Q: An exposed leucine, flanked by an aspartate and a glycine, stands out at this site on Fumarase D from Salmonella typhi.

The target is: MTKPTKDDELYREMCRVVGKVVLEMRDLGQEPKYIVIAGVLRTALANQRIQRSALEKQAMETVINALARS

The starting 94-residue minibinder is: NNSALVLRILPKILTPNAKKVIDKYAKKDPKVFKELLDIIADAKSSDEGFRLLHDIMIKNPDMADPKFEILMMSLLERVFEAEAAEEGGGAAHQ

Modelled complex:
């Protein structure tokens, strides 16, 4: 039995990151548009008062890049 | 030049949960809140608007609550959607 790969862990973390924002947007009555999700994550990532694991930072960066229009 | 759109659309995003968040941060720092609304009204493009909103939130970390950011960025996006629809919409012809 093999342990989850690094790519599997990253994908799961990306899902957690996106899912949290999407659920917050739904609670606020807003459609989960890609540009808004990316913008919120970009601002959160820039906030150096928040401690984040290297995995979480990588997941946020990957999601932002995947959702950016270029 | 999008001040009328901002005034029309802002009330439409105010579900009970959204209103609580907006009211909290409008009271916490009315000057920053006004700056955010002015950016949304004055930005020349959606991309410029997102950049300027990001910069204000970074400069004012006490206002950088994810829920408040969602609402300001959603308002920006809705204003530009409405602007595009008004420019192309209603293609009224004789």
């Amino acid at each position: 039995m093999t342990k989850p790969t690094k790519d599997d862990e990253l994908y799961r973390e990306m899902c957690r990151v996106v899912g949290k924002v999407v659920l917050e947007m739904r609670d606020l009555g807003q459609e989960p548009k890609y540009i808004v999700i990316a913008g919120v994550l970009r601002t959160a990532l820039a906030n150096q008062r928040i401690q984040r694991s290297a995995l979480e930072k990588q997941a946020m960066e990957t999601v932002i890049n995947a959702l950016a229009r270029s | 030049n999008n001040s009328a759109l901002v005034l029309r659309i802002l009330p439409k995003i105010l579900t009970p949960n959204a209103k609580k968040v907006i009211d909290k941060y409008a009271k916490k720092d009315p000057k920053v809140f006004k700056e955010l609304l002015d950016i949304i009204a004055d930005a020349k493009s959606s991309d410029e608007g997102f950049r300027l909103l990001h910069d204000i939130m970074i400069k004012n970390p006490d206002m950088a609550d994810p829920k408040f950011e969602i609402l300001m960025m959603s308002l920006l996006e809705r204003v530009f959607e409405a602007e595009a629809a008004e420019e192309g919409g209603g293609a009224a012809h004789q």

How are its variants compared?

A: Each is set against the parent sequence, the best design so far. All structures, and all gains or losses in binding, are computed rather than measured.

Q: What do His54Leu and Ile70Phe do together?

A: Computed binding goes down sharply. In the parent sequence, His54 hydrogen-bonds to target Thr43, and Ile70 nestles among target residues including Met25, Leu28 and Val40. The variant cannot be placed reliably, and neither mutation can be blamed alone.

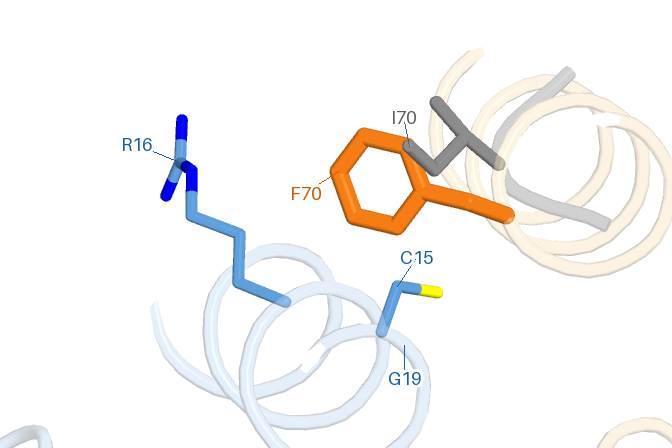
Ile70Phe near target Cys15, Arg16 and Gly19, with the old binder overlaid on the new pose (old side chain gray, new orange, target blue). These views use one predicted model apiece and draw its polar contacts as dashes; some don't hold up in repeat predictions, and the text doesn't count them.

Q: And Leu71Tyr, in helix 5?

A: It ranks far lower. Leucine rests against target Leu28 and Gln30, whereas tyrosine only grazes Leu28, and several other contacts disappear. The ring may be too bulky here.

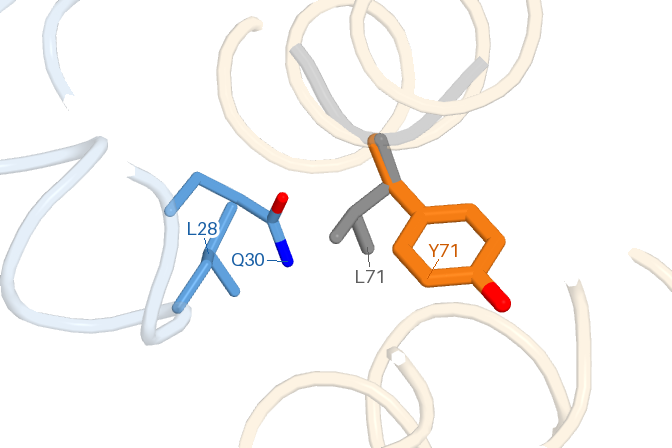
Leu71Tyr with target Leu28 and Gln30.

Q: What about the charge reversal Lys67Asp?

A: Predicted binding is essentially unchanged. Both side chains lie against target Leu28. Aspartate brings a like charge near target Glu24, perhaps offset by new contacts from binder Glu69.

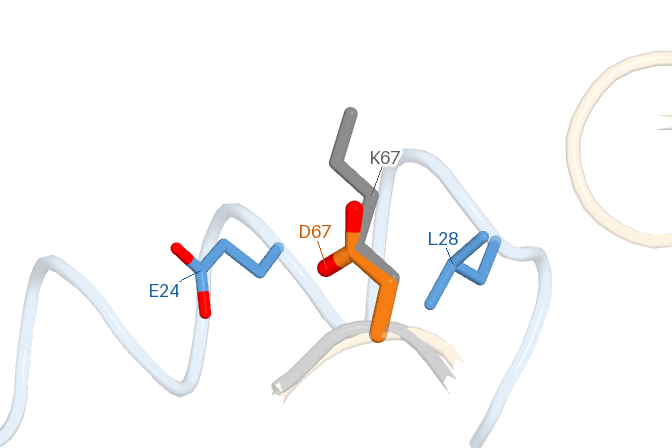
Lys67Asp with target Glu24 and Leu28.

Q: How does Ile13Met fare, in helix 1?

A: It is predicted to bind better and becomes the parent sequence. The contacts do not explain why: isoleucine leans on target Gln30, methionine merely brushes Leu28 and Gln30, and binder Thr15 loses a hydrogen bond.

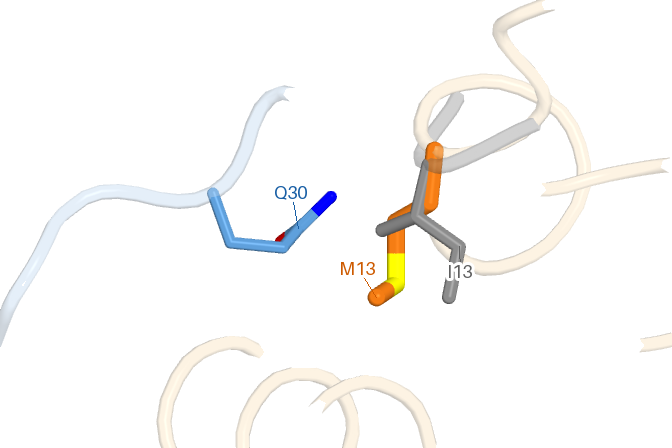
Ile13Met with target Gln30.

Q: What follows from Pro66Glu, in helix 5?

A: Predicted binding is greatly reduced. Proline only skims target Glu24, and the variant has no dependable pose, so the cause is unclear.

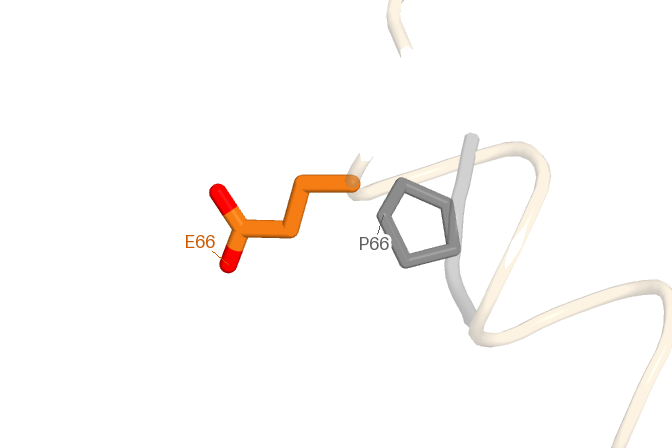
Pro66Glu with the old binder overlaid on the new pose and no target residue close enough to draw.

Q: Suppose Pro66Glu comes with Phe50His, in helix 4?

A: The pair ranks higher, and both are carried forward. Binder His50 keeps phenylalanine's contact with target Ile35 but leaves Val36, which binder Met73 now touches. Glu66 forms a salt bridge with target Lys20 and lies against Val40 and the like-charged Glu24. Since Pro66Glu alone ranks far lower, His50 appears to make the difference.

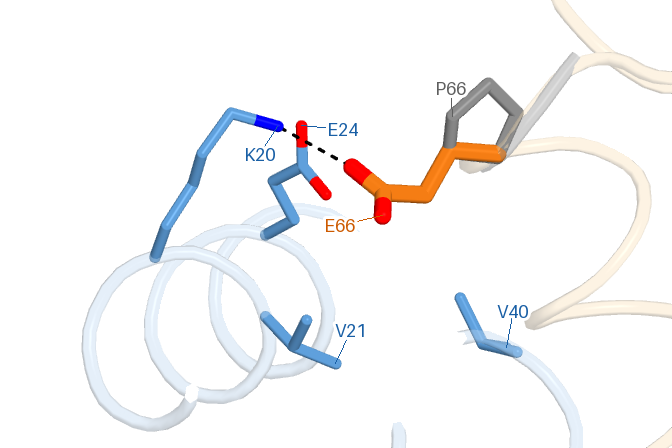
Pro66Glu with target Lys20, Val21, Glu24 and Val40.

Q: What does Ser74Thr do in helix 5?

A: Computed binding holds about level. Either small hydroxyl side chain sits against target Gln30, so the extra methyl seems merely tolerated.

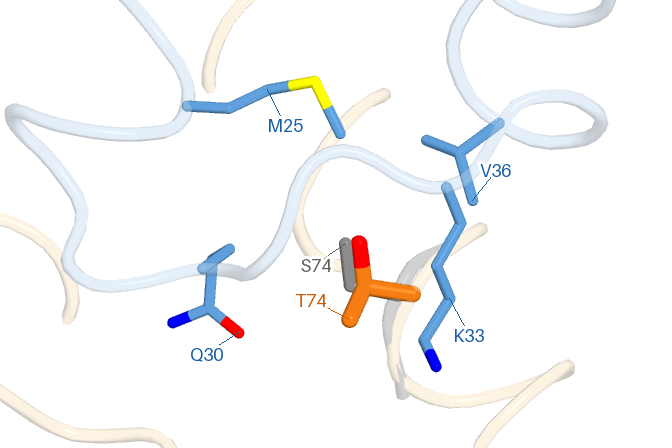
Ser74Thr with target Met25, Gln30, Lys33 and Val36.

Q: And next door, Met73Phe?

A: The ranking hardly moves. Phenylalanine covers target Gly39 and Val40 as methionine does, while the contact with target Val36 passes to binder Glu77. Glycine, lacking a side chain, probably leaves room for either.

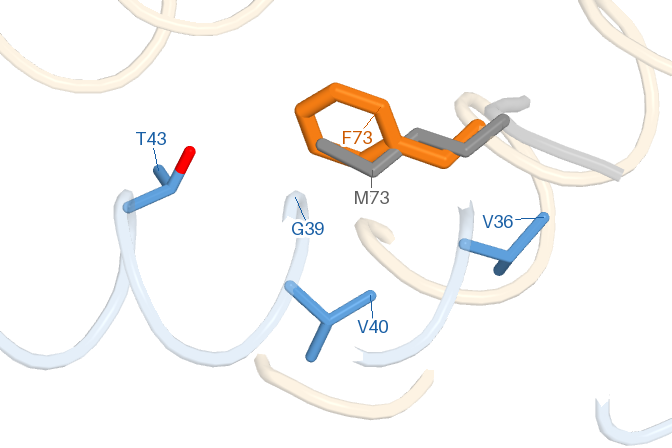
Met73Phe with target Val36, Gly39, Val40 and Thr43.

Q: How about the loop mutation Pro61Gln?

A: It is expected to bind about equally well. Proline touches target Arg49, while glutamine meets Asn47 instead. Binder Asp62 loses its salt bridge to Arg49, but new contacts elsewhere may compensate.

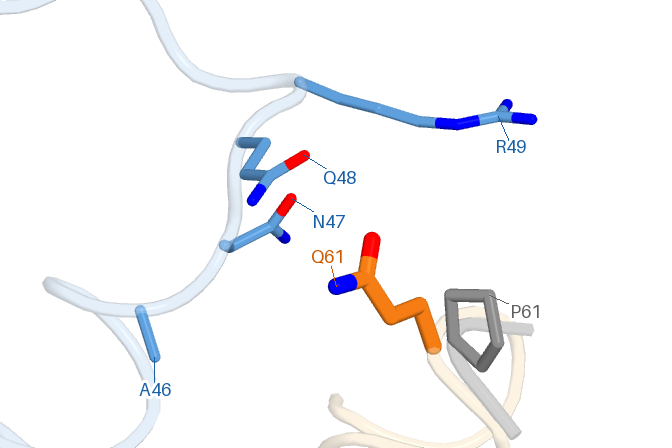
Pro61Gln with target Ala46, Asn47, Gln48 and Arg49.

Q: And Pro61Asp with Glu77Ile?

A: This variant is predicted to bind worse. Asp61 takes over the salt bridge to target Arg49 from binder Asp62, so none is added. In helix 5, Ile77 keeps glutamate's contacts with target Lys33 and Ile35 and adds Val36, but removes a negative charge beside that lysine. Either mutation could be responsible.

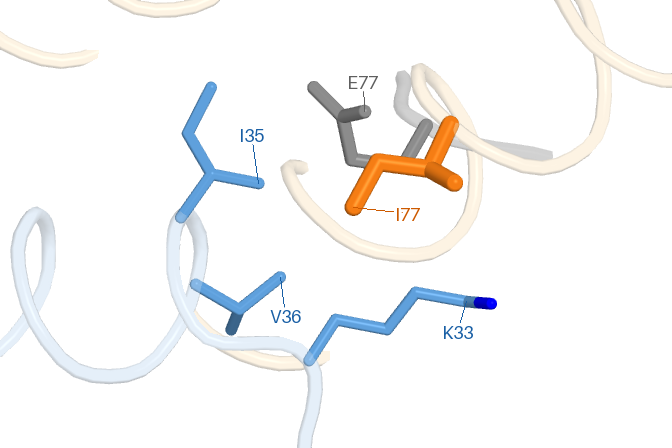
Glu77Ile with target Lys33, Ile35 and Val36.

Q: What happens with Asp47Ile plus Asp62Phe?

A: Computed binding goes down. Binder position 47, in helix 4, scarcely reaches the target either way. Phe62 gives up the salt bridge to target Arg49 and finds no lasting partner, and binder Glu66 loses its bridge to target Lys20. Lost charge pairing is a plausible cause, though neither mutation is isolated.

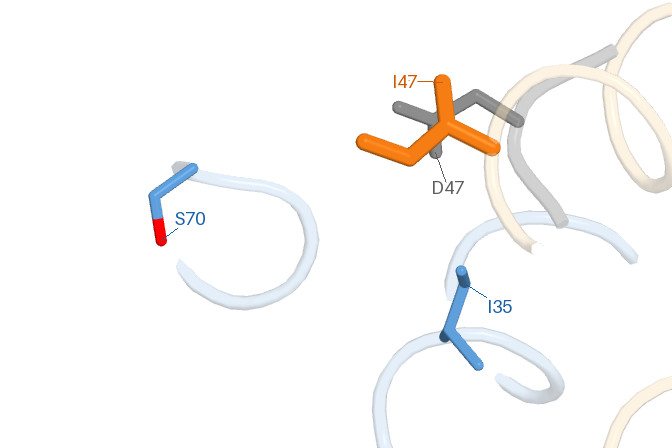
Asp47Ile with target Ile35 and Ser70.

Q: And Asp47Tyr by itself?

A: It ranks alongside the parent sequence. Aspartate only grazes target Ile35 and tyrosine makes no consistent contact, suggesting a peripheral position.

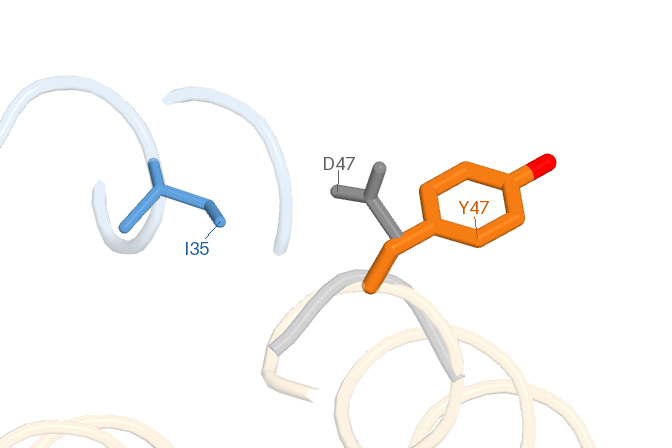
Asp47Tyr with target Ile35.

Q: What comes of Glu69Met, in helix 5?

A: Predicted binding is slightly improved, and the mutation joins the parent sequence. Glutamate touches target Thr43, while methionine reaches Val40 too. A flexible, nonpolar side chain probably suits their methyl groups better than a charged one.

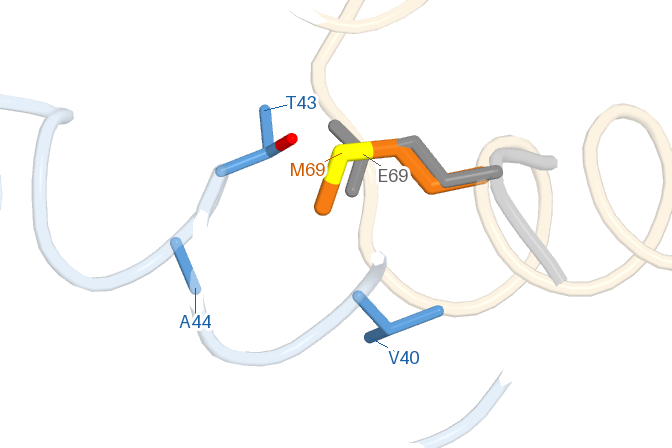
Glu69Met with target Val40, Thr43 and Ala44.

Q: What if Glu66Pro restores the proline?

A: Computed binding stays about the same, and Glu66 is retained. Proline loses the salt bridge to target Lys20 and only brushes Glu24 and Val40. Relief of repulsion from Glu24, or a new bridge between binder Asp47 and target Arg69, may balance that. This again points to His50 for the earlier pair's gain.

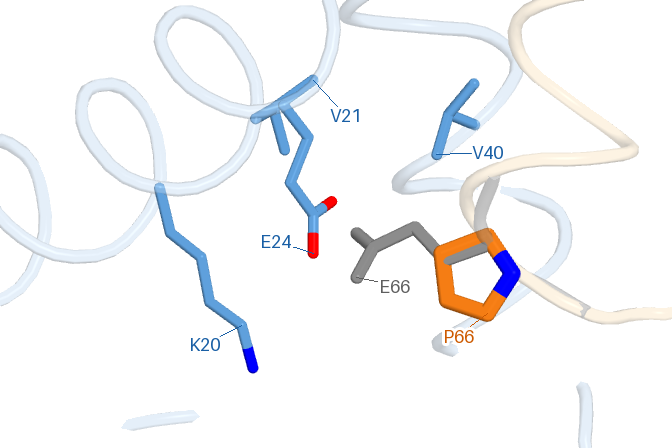
Glu66Pro with target Lys20, Val21, Glu24 and Val40.

Q: And Asn17Arg, in helix 2?

A: Predicted binding is much as before. Asparagine hydrogen-bonds to the backbone of target Asp27, whereas arginine forms a salt bridge with its side chain, apparently an even trade.

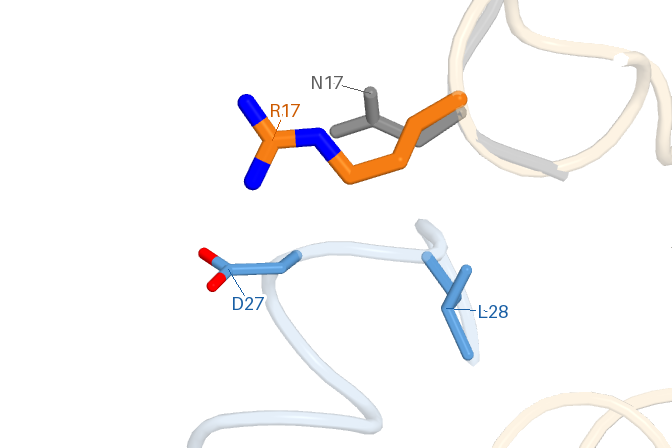
Asn17Arg with target Asp27 and Leu28.

Q: Which design ranks highest overall?

A: The one carrying Ile13Met, Phe50His, Pro66Glu and Glu69Met. It is expected to be a far stronger binder than the start, and its interface is modelled with confidence.

Its sequence is: NNSALVLRILPKMLTPNAKKVIDKYAKKDPKVFKELLDIIADAKSSDEGHRLLHDIMIKNPDMADEKFMILMMSLLERVFEAEAAEEGGGAAHQ

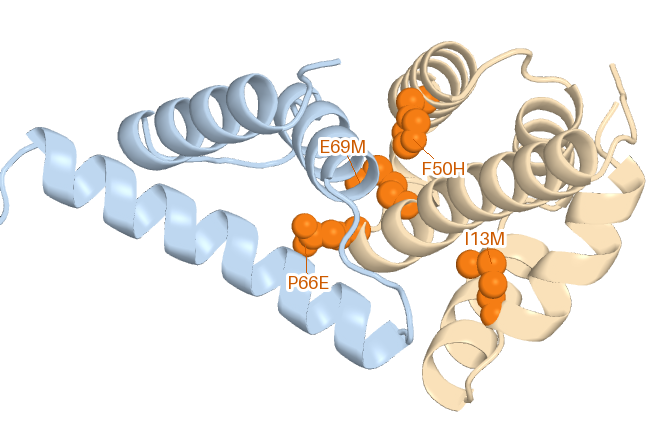
The final complex, with the target pale blue, the binder pale orange and side chains that differ from the start as orange spheres.

Q: So what does this target want from a binder?

A: The predictions favor a nonpolar face on helix 5, where Met69, Ile70, Leu71 and Met73 cover target Leu28, Val40 and their neighbors. Polar partners surround it: binder His54 meets target Thr43, Asp62 meets target Arg49, and Glu81 meets target Lys33. They also favor Met13 and, apparently, His50, for reasons the contacts leave open.

Binder positions 17, 47, 61, 67, 73 and 74 each accept an alternative without predicted gain, and position 66 takes proline or glutamate once His50 and Met69 are present. The predictions argue against tyrosine at 71 and Glu66 alongside Phe50. They also disfavor the pairs His54Leu with Ile70Phe, Pro61Asp with Glu77Ile, and Asp47Ile with Asp62Phe, each of which replaces a polar interface residue with a nonpolar one.